Substitutions in a minibinder against a NIPSNAP family protein

The starting design is a 78-residue minibinder that rests two helices and their connecting loop against a NIPSNAP family protein from Chloroflexota. All structures and outcomes here are computed predictions, untested by experiment.

Target sequence: MFFELRVYPLKPGKSQEFARYMDEEIIPYQLSKGMTVLASFLNDAEDTYVWIRRFADEAEKEALYDAVYNNDYWQNEVSPKLPHLMDRAGIEVTILKATPRSFMQ

Starting binder: GLDYMRLLIRLFKKKENPKGVESILRILQTLYPNNQNAAEFLDQAAALVKNPKKAGSEEAYVKELAEILFKIVDAIES

Structure prediction before any mutation:
Amino acid sequence: MFFELRVYPLKPGKSQEFARYMDEEIIPYQLSKGMTVLASFLNDAEDTYVWIRRFADEAEKEALYDAVYNNDYWQNEVSPKLPHLMDRAGIEVTILKATPRSFMQ
Amino acid sequence: GLDYMRLLIRLFKKKENPKGVESILRILQTLYPNNQNAAEFLDQAAALVKNPKKAGSEEAYVKELAEILFKIVDAIES
């Protein structure tokens, strides 16, 4: 079990549009493929989007990445919209393991 | 919130999507592992996922799991 903390810098003035796109399109789509999305946040300044995913192991992560990203919908409809909303080069991804007393396991 | 989770459960039930309803279960198991009101239903859902053929078909499996998920959400709010 491990978590993926994803941190996205947002284009100026795009925070609400990006959060809405995540809530209404991207997260439901990823859930429909079996991806466990646990959290979705804007920081207080609304210049950064933060979200958390959970994987059972590396094999599950590989299979889910293929199912979610390696298709025409993601590549032709979702991915091209993202550079207008966020800075793809600035994405930070941190792999996390829960400590024994974390409420998220 | 939990109203949005009910919307997603309904969506995945209607689409007969086993991966969708299973992802909702994993979220509930991760966020509410010790909720006493939901514990029985969390156990029921986990048992069904371990033996999905017990439902008789994929459509029946998705329908049964979705109904247990609604009970989990209701129990969390009670």

On the binder's first helix, Tyr4, Leu8 and Phe12 follow the target helix that carries Asp23, Pro28, Leu31 and Ser32, with Asn17 joining in from the binder's loop. On the binder's second helix, Lys19, Ser23 and Arg26 meet the target between Leu31 and Thr36, where helix gives way to loop. Farther along, binder Ile27, Thr30 and Leu31 cover a patch formed by target Val37, Leu38, Arg54 and Met104. Substitutions always refer to the binder.

Would the binder bind better or worse after Leu7Lys/Thr30Ile? Leu7 has no steady target contact, while Thr30 touches target Leu38 and Met104 and hydrogen-bonds to Arg54. Better, by prediction, and this mutant becomes the running best. Lys7 stays off the interface, and Ile30 lies against Leu38 and Arg54 without the hydrogen bond. A larger nonpolar side chain may suit this patch, though neither substitution is tested alone.

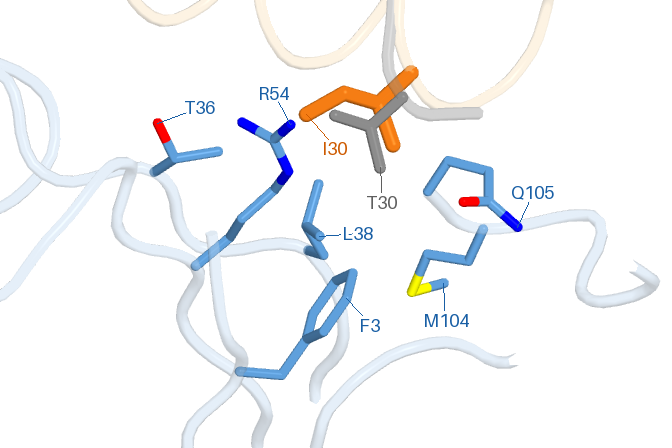
Thr30Ile, with the old side chain gray, the new one orange and target residues, including Leu38, Arg54 and Met104, blue. These views use one predicted model apiece and draw its polar contacts as dashes; the text goes by what most predictions agree on, which may be fewer bonds.

Is Leu8Ile/Asn17Val likely to hurt the interaction? Leu8 rests on target Pro28, and Asn17 hydrogen-bonds to the backbone of target Ser32. Yes, it is predicted to hurt badly. No reliable binding pose emerges, so contacts cannot explain the result, although valine's side chain cannot form hydrogen bonds.

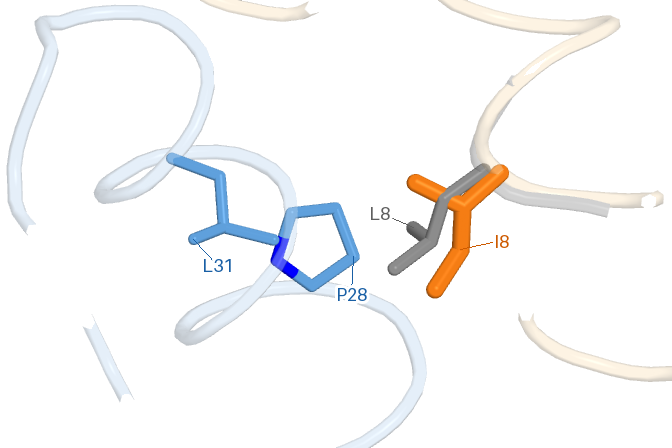
Leu8Ile, overlaid on the earlier design's pose, near target Pro28 and Leu31.

What happens to binding with Ser23Asp/Ile30Ala? Ser23 hydrogen-bonds to the backbone of target Leu31, and Ile30 covers target Leu38 and Arg54. Predicted binding gets much weaker, and the binder's placement becomes uncertain. Aspartate normally cannot donate a hydrogen bond as serine does, and alanine offers little packing surface, so either could be responsible.

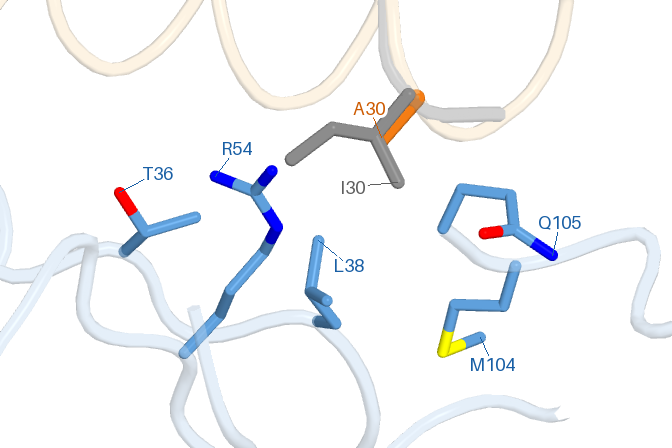
Ile30Ala, overlaid on the earlier design's pose, near target Leu38, Arg54 and Met104.

Does binding drop with Leu11Arg/Ile27Val? Leu11, on the first helix, grazes target Pro28, and Ile27 sits against target Leu38. No, predicted binding climbs, making this the running best. Arg11 brushes target Glu24 and Pro28, Val27 keeps the Leu38 contact, and binder Ser23 settles against target Gly34. Arginine may complement the acidic Glu24, or the smaller valine may let the second helix sit closer.

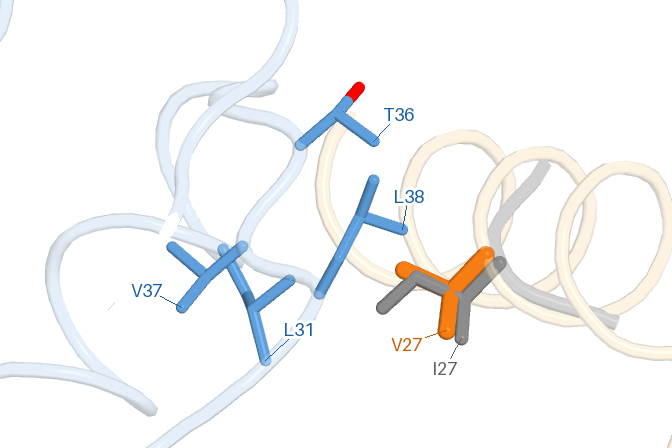
Ile27Val beside target Leu31, Thr36, Val37 and Leu38.

Is Asn17Tyr/Val27Ala favourable or unfavourable? Asn17 bonds to the backbone of target Ser32, and Val27 contacts target Leu38. Neither: it looks neutral in the prediction, and the running best stays. Tyr17 leans on Ser32 without the bond, and Ala27 only skims target Val37 and Leu38. New hydrogen bonds from binder Arg11 and Ser23 to the target backbone may offset those losses.

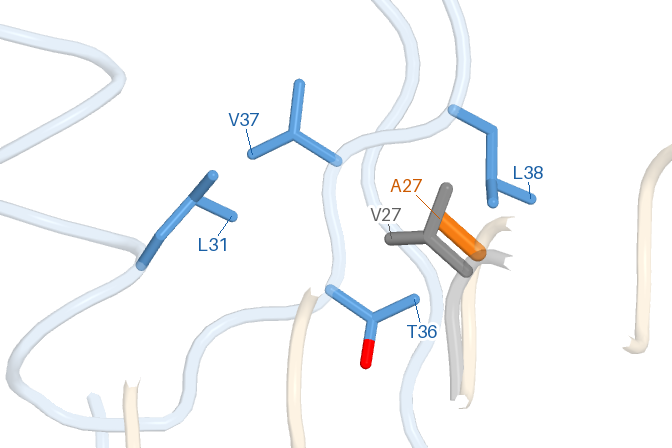
Val27Ala beside target Val37 and Leu38.

If Arg11Lys/Lys19Gln is introduced, what happens to binding? Arg11 lightly touches target Glu24 and Pro28, and Lys19 lies along target Lys33. Predicted binding decreases. Lys11 no longer reaches Glu24, Gln19 makes only glancing contacts from target Leu31 to Gly34, and binder Arg26 loses its packing against target Thr36. A looser fit at these sites is the likely cost.

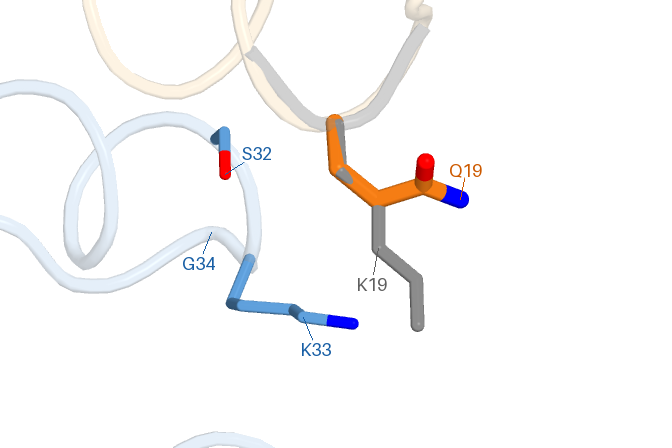
Lys19Gln near target Ser32, Lys33 and Gly34.

Would binding be better or worse after Arg11Lys/Arg26Leu? Arg11 grazes target Glu24 and Pro28, while Arg26 hydrogen-bonds to target Thr36 and the backbone of Gly34. Far worse, according to the prediction. Lys11 only brushes Pro28, and Leu26 touches Thr36 but makes neither bond. Leucine may leave polar groups on this target loop without a partner.

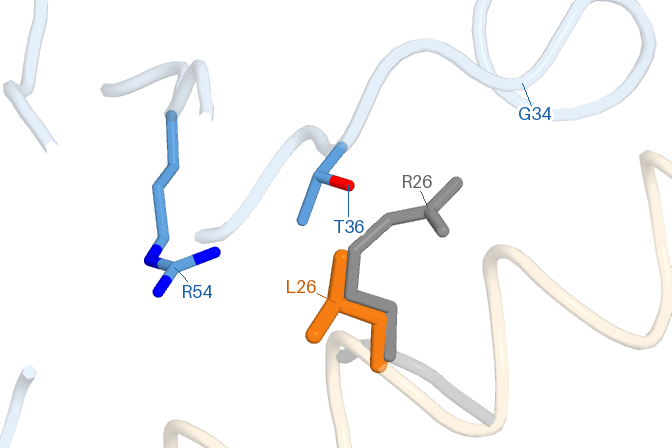
Arg26Leu near target Gly34, Thr36 and Arg54.

Is Ser23Met/Leu31Phe likely to harm the interaction? Ser23 bonds to the backbone of target Leu31 and touches Gly34, while the binder's own Leu31 meets target Leu38. Yes, severe harm is predicted, with no dependable pose to inspect. Both replacements are bulkier and methionine lacks serine's hydroxyl, so crowding or a lost bond is plausible.

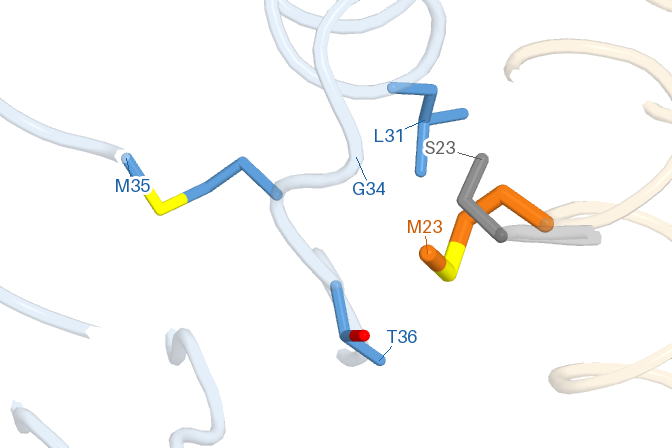
Ser23Met near target Leu31, Gly34, Met35 and Thr36.

What happens if we go with Arg11Tyr/Arg26Glu? Arg11 skims target Glu24 and Pro28, and Arg26 bonds to target Gly34 and Thr36. Modelled binding gets much weaker. Tyr11 finds no lasting contact, while Glu26 keeps a bond to Thr36 and gains a salt bridge with target Arg54 but loses the Gly34 bond. The new charge pair apparently cannot make up for replacing both arginines.

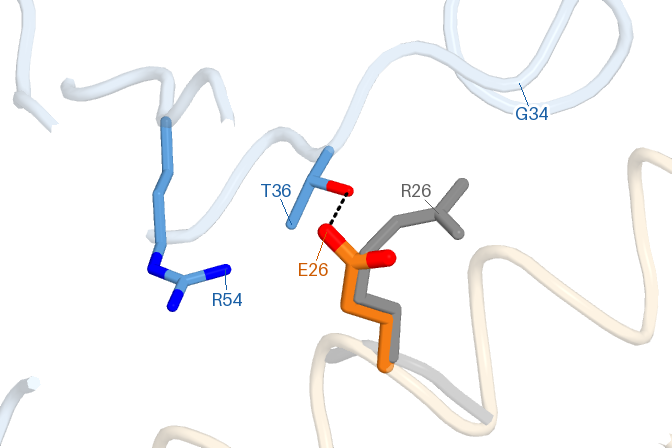
Arg26Glu near target Gly34, Thr36 and Arg54.

Does binding drop with Lys19Trp/Gly20Ile? Lys19 rests against target Lys33, and its neighbour Gly20 just reaches target Leu31 and Ser32. Yes, predicted binding drops steeply. No trustworthy pose results, perhaps because two large side chains cannot fit where the second helix approaches the target.

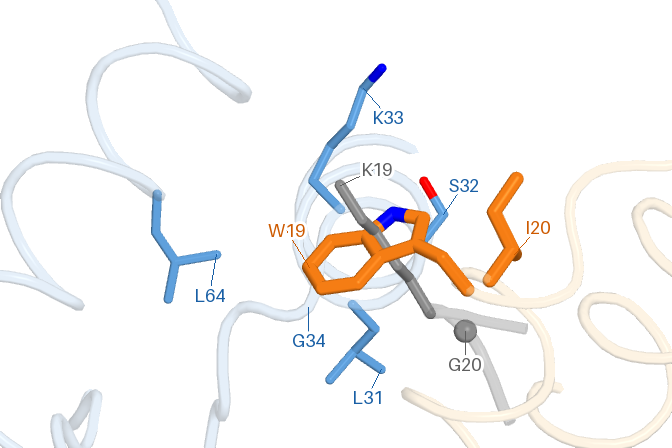
Lys19Trp/Gly20Ile near target Leu31, Ser32, Lys33 and Gly34.

Is Tyr4Pro/Val27Leu favourable or unfavourable? Tyr4 touches target Asp23 and hydrogen-bonds to its backbone, and Val27 meets target Leu38. Strongly unfavourable, as computed. Pro4 has no steady contact and Leu27 still meets Leu38, while binder Ser23 and Ile30 lose their packing against target Gly34 and Met104, respectively. Proline may remove an anchor, and leucine may nudge the second helix outward.

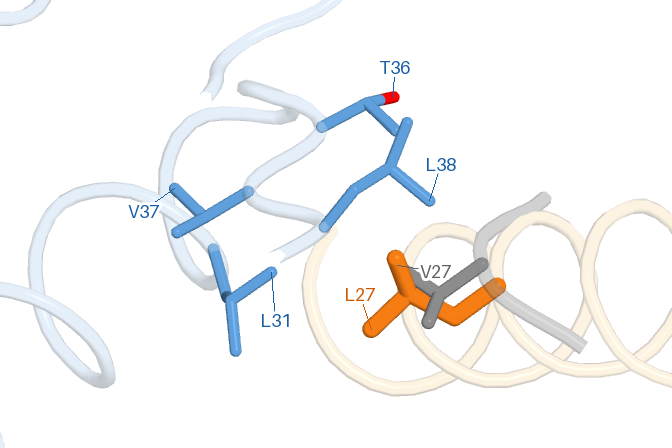
Val27Leu beside target Leu31, Thr36, Val37 and Leu38.

If Phe12Val/Ile30Val is introduced, what happens to binding? Phe12 covers target Leu31 and Ser32, and Ile30 covers target Leu38, Arg54 and Met104. Predicted binding decreases sharply. Val30 keeps all its partners, but Val12 retains only Ser32. Although binder Leu8 and Arg11 gain contacts, the smaller side chains probably bury less nonpolar surface.

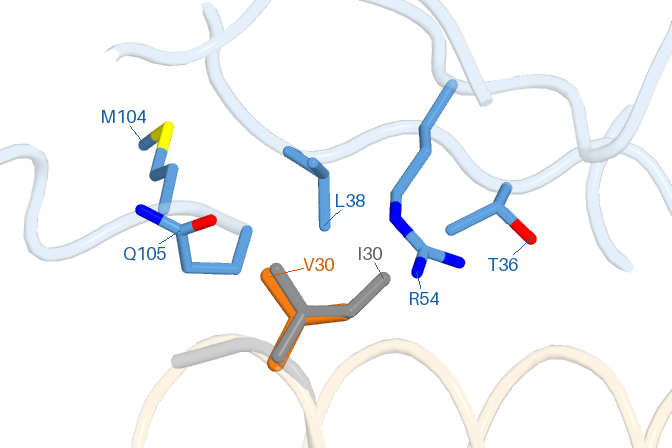
Ile30Val near target Leu38, Arg54 and Met104.

Would the binder do better or worse after Gly20Ser/Arg26Thr? Gly20 grazes target Leu31 and Ser32, and Arg26 bonds to target Gly34 and Thr36. Much worse, the prediction suggests. Ser20 presses on Ser32, binder Asn17 loses its hydrogen bond there, and Thr26 only brushes Thr36. Even a small side chain at position 20 may disturb the fit, and the bonds lost at 26 may add to the cost.

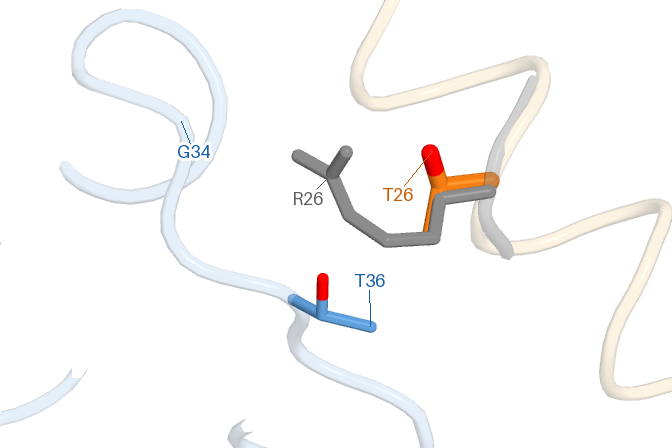
Arg26Thr near target Gly34 and Thr36.

Is Leu8Gly/Ser23Pro likely to hurt the interaction? Leu8 sits on target Pro28, and Ser23 bonds to the backbone of target Leu31. Yes, it is expected to hurt greatly, and the binder cannot be placed reliably. Glycine and proline both tend to destabilise helices, which may compound the removal of two contacting side chains.

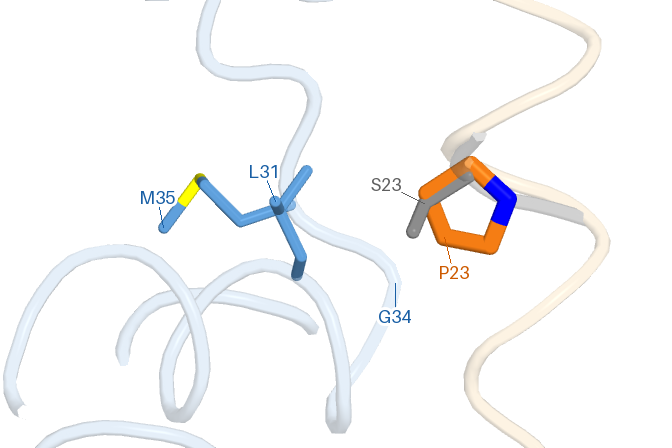
Ser23Pro, overlaid on the earlier design's pose, near target Leu31, Gly34 and Met35.

What happens to binding with Phe12Trp/Gly20Ser? Both original residues face target Leu31 and Ser32, Phe12 closely and Gly20 lightly. Predicted binding gets far weaker. With no convincing pose the cause is uncertain, but enlarging two residues over the same spot could overcrowd it.

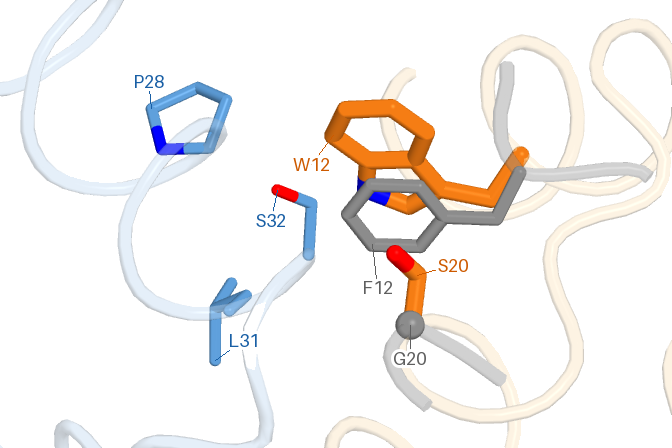
Phe12Trp/Gly20Ser near target Pro28, Leu31 and Ser32.

Does binding drop with Ile24Val/Arg26Ser? Ile24, on the second helix, skims target Leu31, and Arg26 bonds to target Gly34 and Thr36. No, predicted binding climbs, and this mutant becomes the running best. Val24 has no steady target contact, while Ser26 gives up the Gly34 bond but still touches and hydrogen-bonds to Thr36. The contacts do not explain the gain, though they suggest the Gly34 bond is dispensable here.

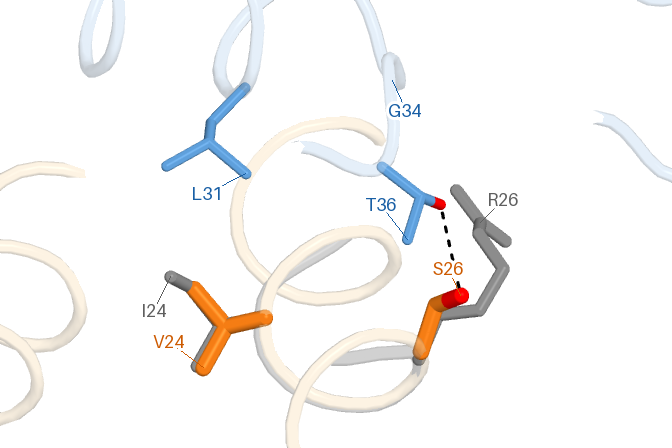
Ile24Val/Arg26Ser near target Leu31, Gly34 and Thr36.

Is Lys19Arg/Val27Phe favourable or unfavourable? Lys19 lies along target Lys33, and Val27 against target Leu38. Highly unfavourable in the prediction, which yields no reliable pose. Arginine preserves the charge, so the bulky ring at 27 seems the likelier cause, but the pair does not separate them.

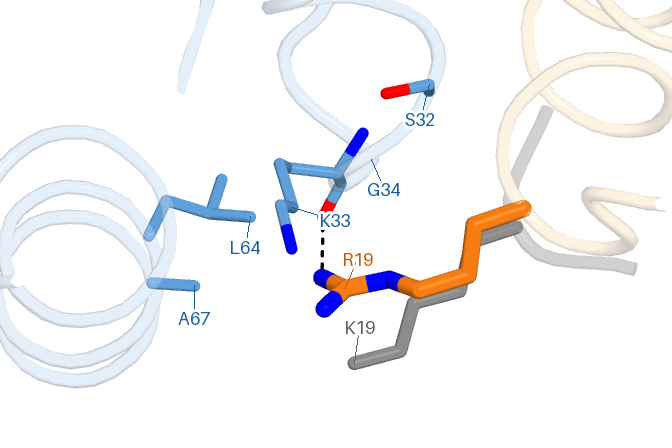
Lys19Arg near target Ser32, Lys33 and Gly34.

If Asn17Val/Lys19Asp is introduced, what happens to binding? Asn17 bonds to the backbone of target Ser32, and Lys19 rests on target Lys33. Predicted binding decreases greatly. Val17 touches Ser32 without the bond, and Asp19 only grazes target Leu31 through Gly34. Since the mutant with Tyr17 tolerates losing that bond, the short, acidic Asp19 may matter more.

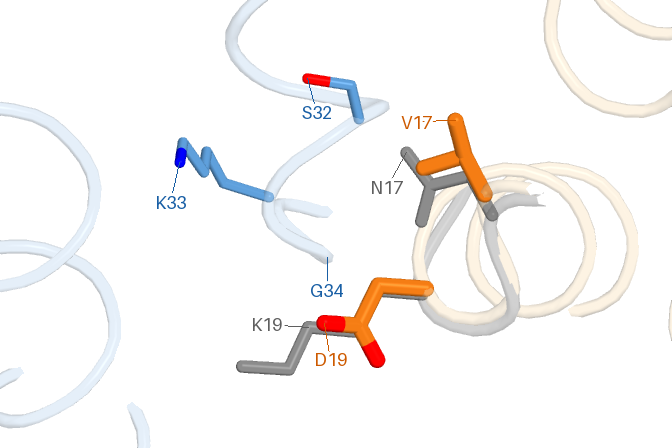
Asn17Val/Lys19Asp near target Ser32, Lys33 and Gly34.

The overall best design carries Leu7Lys/Leu11Arg/Ile24Val/Arg26Ser/Ile27Val/Thr30Ile. It is predicted to bind far better than the start, with a confidently modelled interface.

Final binder: GLDYMRKLIRRFKKKENPKGVESVLSVLQILYPNNQNAAEFLDQAAALVKNPKKAGSEEAYVKELAEILFKIVDAIES

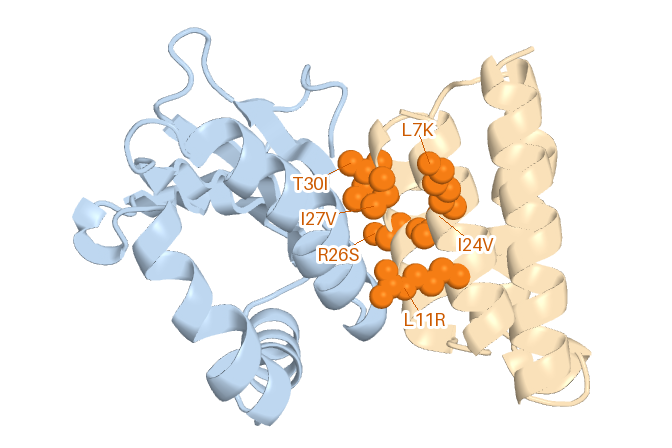
The final complex, with the target pale blue, the binder pale orange and side chains that differ from the start as orange spheres.

Because substitutions come in pairs, this target's preferences at single positions are inferences. Along the target helix, the predictions favour binder Tyr4 bonding to the backbone of target Asp23, binder Leu8 on target Pro28, and binder Phe12 over target Leu31 and Ser32. They also favour arginine at binder position 11 near target Glu24, asparagine at 17 (though tyrosine appears tolerated), and lysine at 19 along target Lys33.

Where the target helix ends and its loop begins, the predictions favour small binder residues: glycine at 20, serine at 23 bonding to the target backbone, and serine at 26 bonding to target Thr36, paired with valine at 24. Over target Leu38, Arg54 and Met104, they favour nonpolar side chains of the right size: valine at 27, isoleucine at 30 and leucine at 31. They disfavour mutants that add bulk at 20, 23 or 27, resize Phe12, shrink Ile30, replace Lys19, put leucine, glutamate or threonine at 26, or introduce proline or glycine at helical contact positions.